Nanobody mutations at a helical site on an HPt domain

A lone phenylalanine is the only aromatic residue at this site on the HPt domain-containing protein of Hansschlegelia plantiphila, a helical surface that also carries aliphatic, polar and arginine side chains. Every structure and outcome described here is computed, and none is measured.

Target: MMSDTSDHGAARARLSDSIAGIRARFVEGFAERAHELSALAREAGQPDGASARQTLRLKLHNLVGSAPTIGLPALGLRITQIEAALASAPPGSLDARLANRLAGEIEALAQDRNVLRQSNQ

Starting nanobody: QVQLQESGGGLVQAGGSLRLSCAASGSDVRIDIFGWYRQAPGKLRELVAAIDSDGNTYYADSVKGRFTISRDNAKNTVYLQMNSLKAEDTAVYYCNALYDDGGDLSNYWGQGTQVTVSS

Predicted complex (target, then binder):
């Protein structure tokens, strides 16, 4: 069957792997990255958590530029919303309830098939 | 390290055109995907267009048919040709560059260039 699949199908599979390959490797490792970010969020909610909060903000900012560019716009939107919540919070460490909510939201991203699914492009 | 420098922004009348450029510099620079994002006041940053090293492109629906992304791999430069500009295109435009290191994505941002479309 696939050995004689139409030339268009085989060629399309090979030609799409620059963005698609990058996306696949990113998704494969995202659960571990999400666990690390979630831990940072909980640390940011401790009384001395201002440094962890800044680290989390920088890491989320980096992901904002990565996710939409590799064709995961739903993930990018979710991360953008989390980054905005950090930016709107009062200076210093996070309120403990906010920190726990954001940690849970970050963990949920790793299990959410809809945000880890490529967009139509 | 990779540094990105945008240029080409400015003030333009509605219906007009601008061409943004973004040059990547550094030793042995390799960029897998260039992107242009924009952020208007009070809004979230949004991806406008992207182009990979094979020339595959993406465009946000709001700019399809009006904007064209292209790249010159020899110069490590990405361009955004913006035609038929509208007031709603007013934003700071950011160049984004992404390098895949085995699934670990390094991404770089420019400082942004202002585009203002007057009616």
């Amino acid at each position: 069957m696939m050995s004689d699949t139409s030339d268009h199908g085989a060629a399309r599979a090979r030609l799409s792997d620059s963005i698609a390959g990058i996306r696949a490797r990113f998704v494969e490792g995202f659960a571990e990255r999400a666990h690390e970010l979630s831990a940072l969020a909980r640390e940011a909610g401790q009384p001395d958590g201002a440094s962890a909060r800044q680290t989390l903000r920088l890491k989320l900012h980096n992901l904002v530029g990565s996710a939409p560019t590799i064709g995961l716009p739903a993930l990018g939107l979710r991360i953008t919303q989390i980054e905005a919540a950090l930016a709107s919070a009062p200076p210093g460490s996070l309120d403990a309830r906010l920190a726990n909510r954001l940690a849970g939201e970050i963990e949920a991203l790793a299990q959410d098939r809809n945000v880890l699914r490529q967009s139509n492009q | 390290q990779v540094q990105l420098q945008e240029s080409g922004g400015g003030l333009v009348q509605a219906g007009g055109s601008l061409r943004l450029s973004c040059a990547a510099s550094g030793s042995d620079v390799r960029i897998d995907i260039f992107g242009w994002y924009r952020q208007a006041p009070g809004k979230l940053r949004e991806l406008v267009a992207a182009i990979d090293s094979d020339g595959n492109t993406y465009y946000a629906d709001s700019v399809k048919g009006r904007f064209t992304i292209s790249r010159d791999n020899a110069k490590n430069t990405v361009y955004l040709q913006m035609n038929s500009l509208k007031a709603e295109d007013t934003a700071v435009y950011y160049c984004n560059a992404l390098y895949d290191d085995g699934g670990d994505l390094s991404n770089y941002w420019g400082q942004g260039t202002q585009v203002t479309v007057s009616s």

Numbering is sequential along each chain and follows no antibody scheme. Initially, the binder's CDR1 and CDR2 lie against target S18, I19 and I22, while CDR3 reaches target R25, F26, R33 and the N62 to I70 stretch. Each candidate is compared with the baseline, the best design so far.

The first candidate combines G103S and L105R in CDR3. G103 grazes target R25, F26 and R33, while L105 rests against target F26, S66 and I70. Predicted affinity decreases sharply, and no reliable binding mode emerges. Arginine may be poorly accommodated on a largely nonpolar patch flanked by other arginines.

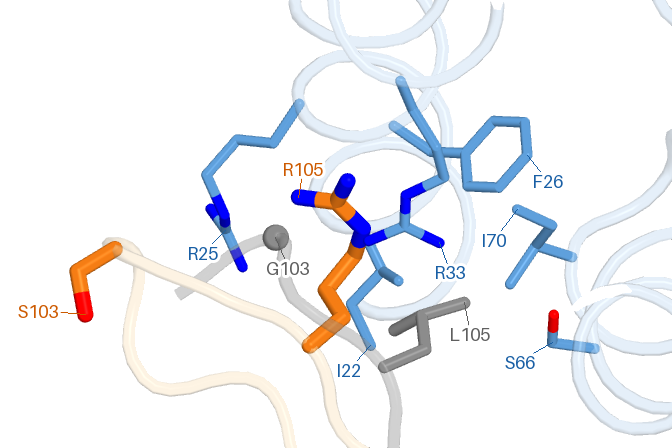
L105R and G103S near target F26, R33 and I70, with old side chains gray, new ones orange and target residues blue. The close-ups each come from a single predicted structure, whose polar contacts are dashed; the text counts only contacts that most of the models share.

D32Y and N107H alter a CDR1 aspartate touching target I22 and a CDR3 asparagine touching target N62 and G65. The result is a large decrease in predicted affinity. The complex cannot be modelled with confidence, so whether either ring causes crowding is unknown.

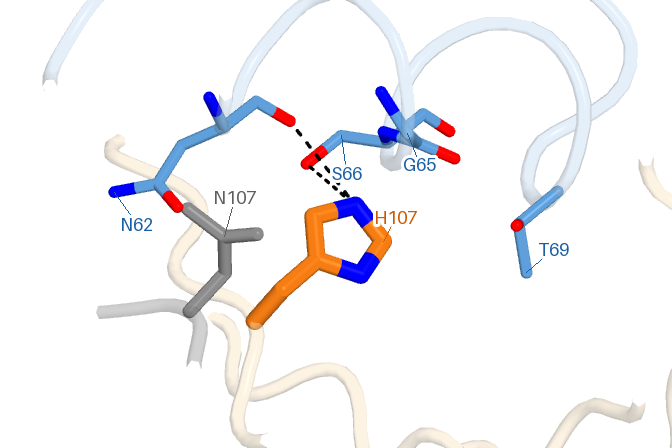
N107H beside target N62, G65, S66 and T69.

Y58F, L98Y and L105Y come next. Y58 contacts target Q121, L98 lies on target S66 and T69, and L105 covers target F26, S66 and I70. Predicted affinity decreases steeply, leaving the nanobody's placement uncertain. The tyrosines may be too bulky for the space the leucines occupy.

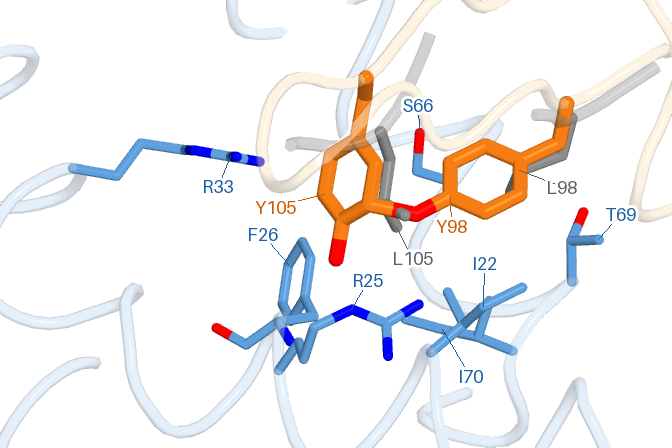
L105Y and L98Y among target F26, S66, T69 and I70.

In CDR2, S53N changes a residue with no persistent target contact, and N56W changes one that brushes target L15. This pair greatly decreases predicted affinity. No dependable pose results, and the sparse original contacts offer no explanation.

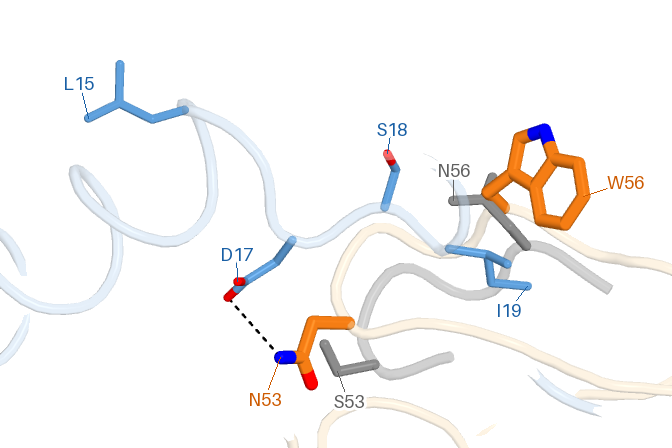
N56W and S53N near target L15, D17, S18 and I19.

L98R and G103R replace the leucine over target S66 and T69 and the glycine near target R25, F26 and R33. Predicted affinity decreases by a wide margin, without a well-defined complex. Repulsion from the target's arginines is one possible cause.

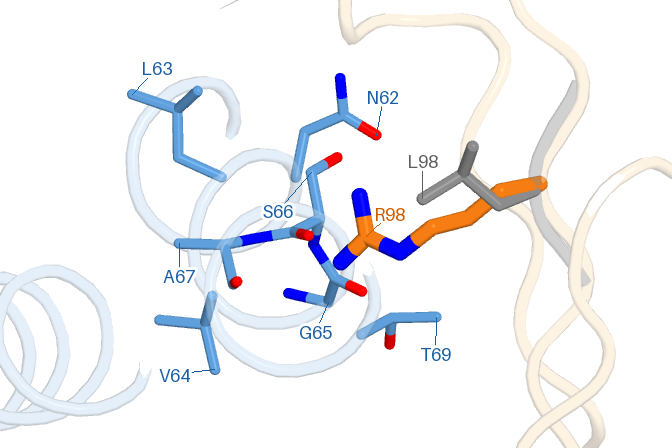
L98R, overlaid on the earlier design's pose, with target N62, G65, S66 and T69.

N56Y is paired with L98N, at positions that lightly touch target L15 and rest on target S66 and T69, respectively. Predicted affinity decreases. Y56 now leans on L15, and N98 hydrogen-bonds to S66 and T69. Binder Y37 gains a backbone partner in target V64, but Y37 and binder N96 lose their hydrogen bonds to T69, and binder L105 leaves target F26. The new contacts apparently fail to offset those losses.

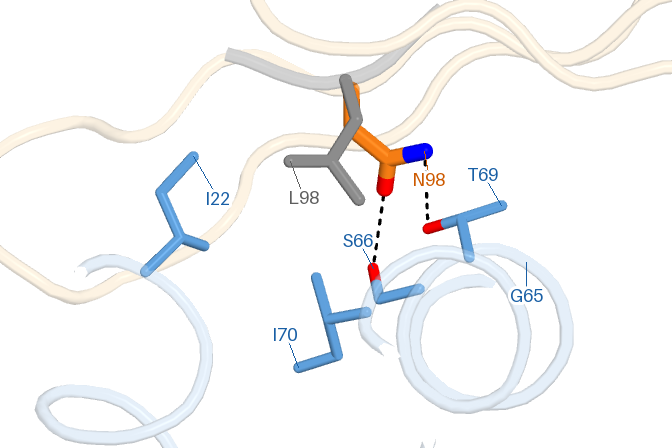
L98N with target G65, S66, T69 and I70.

L105V shortens the side chain on target F26, S66 and I70, while S106T alters a neighbor with no regular contact. Here predicted affinity increases, and the pair enters the baseline. V105 retains F26 and I70, and T106 skims target N62 and S66. The nanobody shifts, bringing CDR2 against target R14 and L15, while binder I33 loses contact with target T69 and binder Y37 and N96 lose their hydrogen bonds to it. The smaller valine may permit this repositioning, although neither mutation is tested alone.

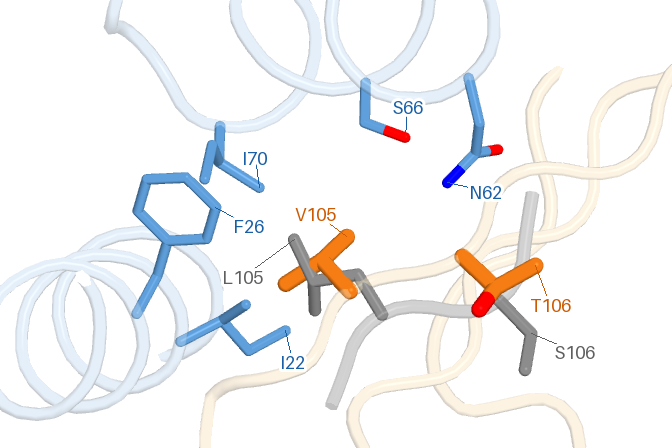
L105V and S106T near target F26, N62, S66 and I70.

T57I and D100Y follow. T57 only grazes target L15, whereas D100 lies against target I22 and forms a salt bridge with target R25. A large decrease in predicted affinity results, with no trustworthy pose. Tyrosine cannot supply that salt bridge, a plausible cost.

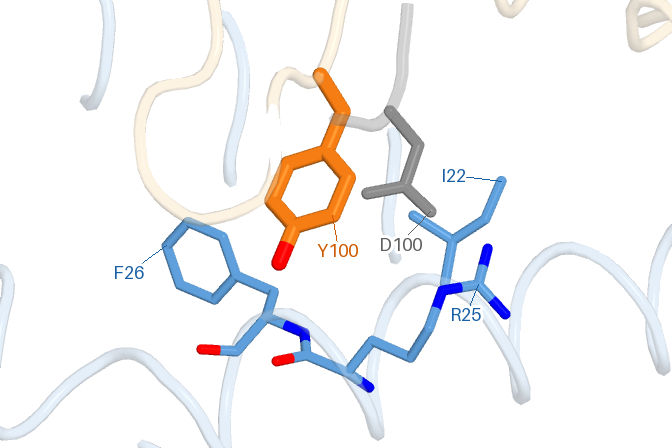
D100Y facing target I22, R25 and F26.

Another candidate carries N56T, Y58D and G103A. In the baseline, N56 contacts target A13, R14 and L15, Y58 rests on L15, and the G103 backbone hydrogen-bonds to target R33. Predicted affinity decreases sharply. Yet T56 keeps R14 and L15, D58 keeps L15, and A103 keeps the hydrogen bond, so the contacts do not account for so large a change.

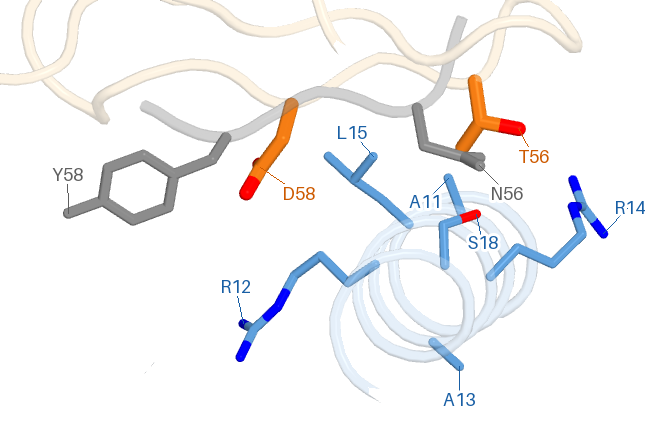
N56T and Y58D alongside target R12, A13, R14 and L15.

T57V, at the threonine skimming target L15, accompanies D100Y, at the aspartate touching target I22 and paired with R25. Predicted affinity again decreases heavily, and the binding mode is unresolved. The missing salt bridge is a suspect in both D100Y candidates, but both also put a branched hydrophobic residue at position 57.

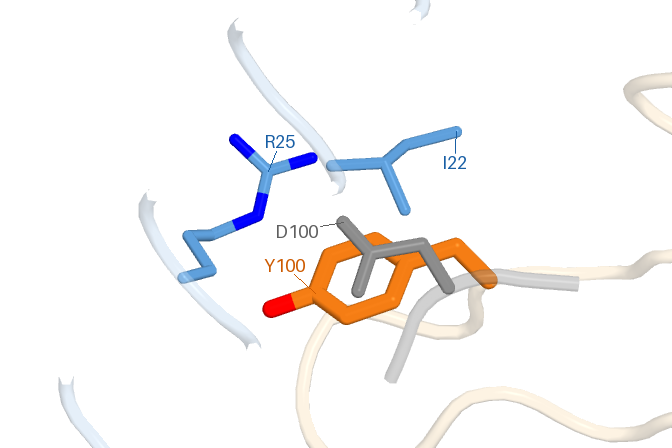
D100Y next to target I22 and R25.

L98F and T106S modify marginal contacts, those of L98 with target I22, T69 and I70 and of T106 with target N62 and S66. The decrease in predicted affinity is large, and no credible pose remains. Light contact need not mean there is room for a ring.

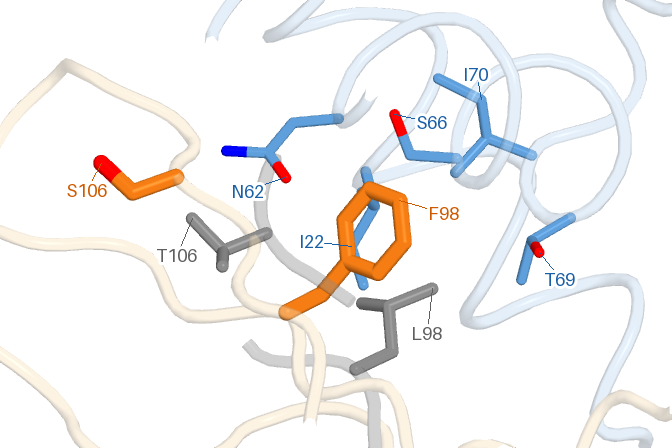
L98F and T106S near target I22, N62, T69 and I70.

L98M, G103Q and T106I revisit those lightly touching residues and add the glycine bonded to target R33. Together they greatly decrease predicted affinity and leave the complex ill-defined. Even methionine's conservative substitution appears in a lower-ranked design, though either companion mutation could be responsible.

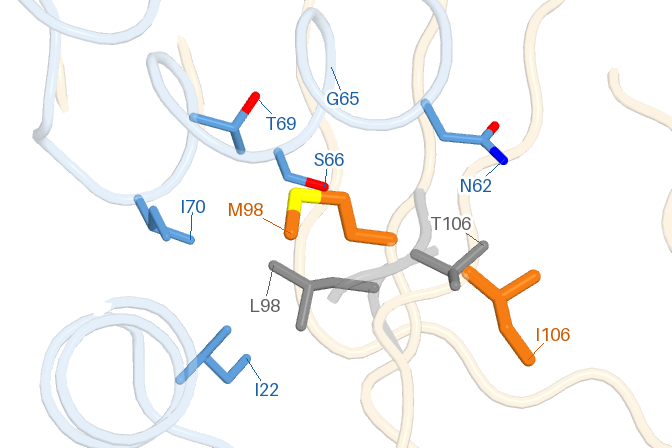
L98M and T106I with target I22, N62, S66 and I70.

N56F and L98F place rings where asparagine meets target A13, R14 and L15 and leucine brushes target I22, T69 and I70. Predicted affinity decreases steeply, with no convincing placement. Every aromatic substitution at these positions accompanies a decrease, suggesting limited space.

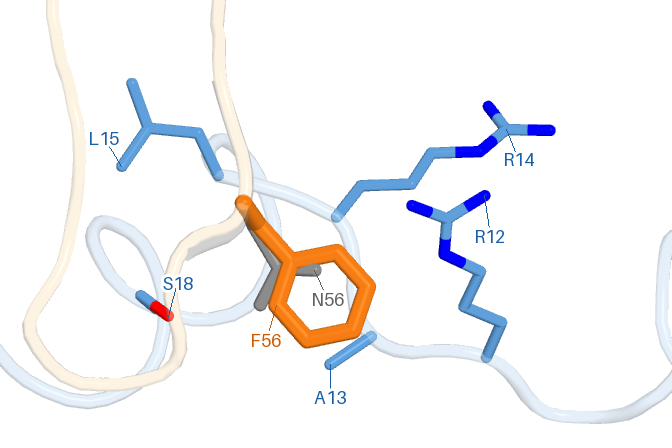
N56F, overlaid on the earlier design's pose, near target A13, R14 and L15.

D28N, D52N and N107L form the next candidate. D28 has no lasting contact, D52 touches target L15 and hydrogen-bonds to target S18, and N107 hydrogen-bonds to target S66 and T69. Predicted affinity increases, and all three are carried forward. N28 stays out of the interface, and N52 keeps L15 but loses the S18 bond. L107 lies over target G65, S66 and T69, with its backbone bonded to target N62. Binder L98 settles against target I70, and binder Y58 moves from L15 to target R12. Leucine may cover this shallow surface better than asparagine or histidine, but its contribution is not isolated.

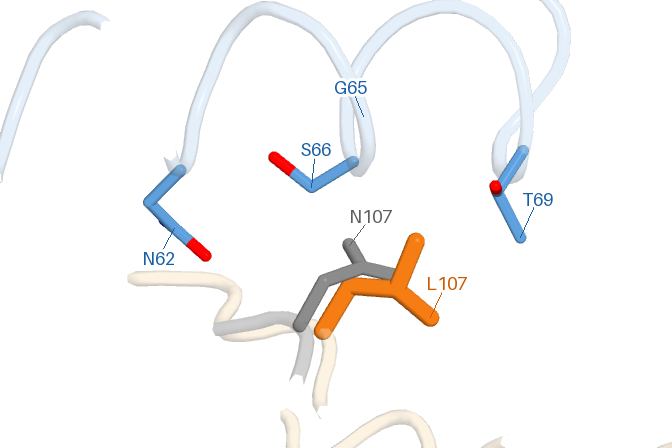
N107L against target N62, G65, S66 and T69.

N56D and T57A change adjacent CDR2 residues, the first resting on target R14 and L15 and the second grazing target A11, R12 and L15. They increase predicted affinity and join the baseline. D56 adds contact with A11 and a salt bridge to R14, while A57 remains peripheral. Binder N52 hydrogen-bonds to target S18, and binder I33 leaves target I19. Charge pairing probably helps, since none of the neutral replacements at 56 accompanies an increase, though the smaller alanine may also contribute.

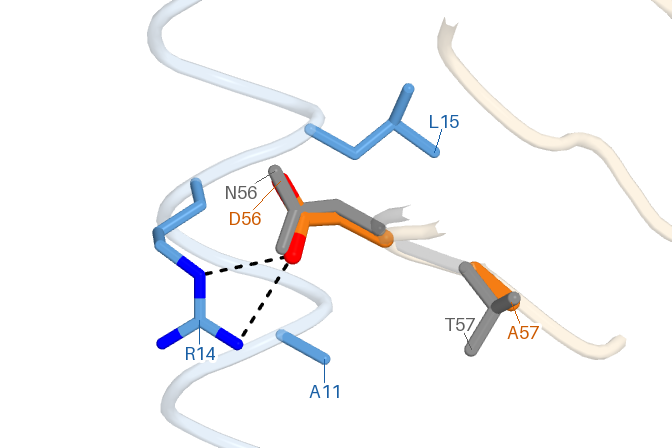
N56D and T57A beside target A11, R14 and L15.

A57V enlarges the alanine near target A11, R12 and L15, and G103D replaces the glycine bonded to target R33. Predicted affinity decreases sharply, and no secure pose is found. Despite the nearby arginine, an added acid brings no evident benefit. The loop may need glycine's flexibility, or valine may crowd position 57.

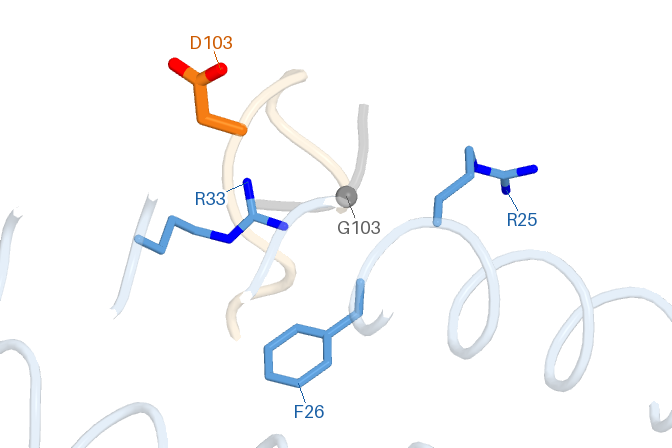
G103D, overlaid on the earlier design's pose, with target R25, F26 and R33.

The best design overall carries D28N, D52N, N56D, T57A, L105V, S106T and N107L. Its predicted affinity is far higher than that of the starting nanobody, and its interface is modelled with confidence.

Final nanobody: QVQLQESGGGLVQAGGSLRLSCAASGSNVRIDIFGWYRQAPGKLRELVAAINSDGDAYYADSVKGRFTISRDNAKNTVYLQMNSLKAEDTAVYYCNALYDDGGDVTLYWGQGTQVTVSS

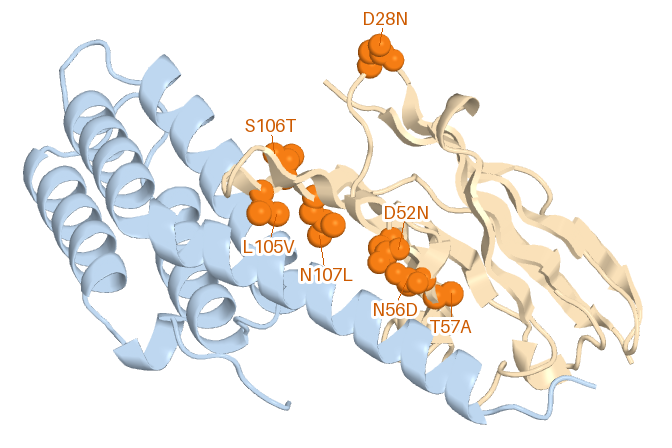
The whole final complex, with the target pale blue, the binder pale orange and side chains that differ from the start shown as orange spheres.

For this target, the predictions favor acidic residues at binder positions 56 and 100, paired with target R14 and R25, and glycine at 103, whose backbone meets target R33 beside binder D104. They favor moderate aliphatic side chains in CDR3, with L98 on target I22 and I70, V105 on target F26, and L107 on target G65 and S66. The backbones of V105 and L107 bond to target N62. In CDR2, the favored arrangement has N52 at target L15 and S18, a small residue at 57, and Y58 against target R12, which also lies near the like-charged binder K64.

The predictions disfavor aromatics at binder positions 56, 98, 100 and 105, arginines in CDR3, isoleucine or valine at 57, and every tested replacement of L98 or G103. Because all mutations come in groups, these preferences remain inferences from combinations.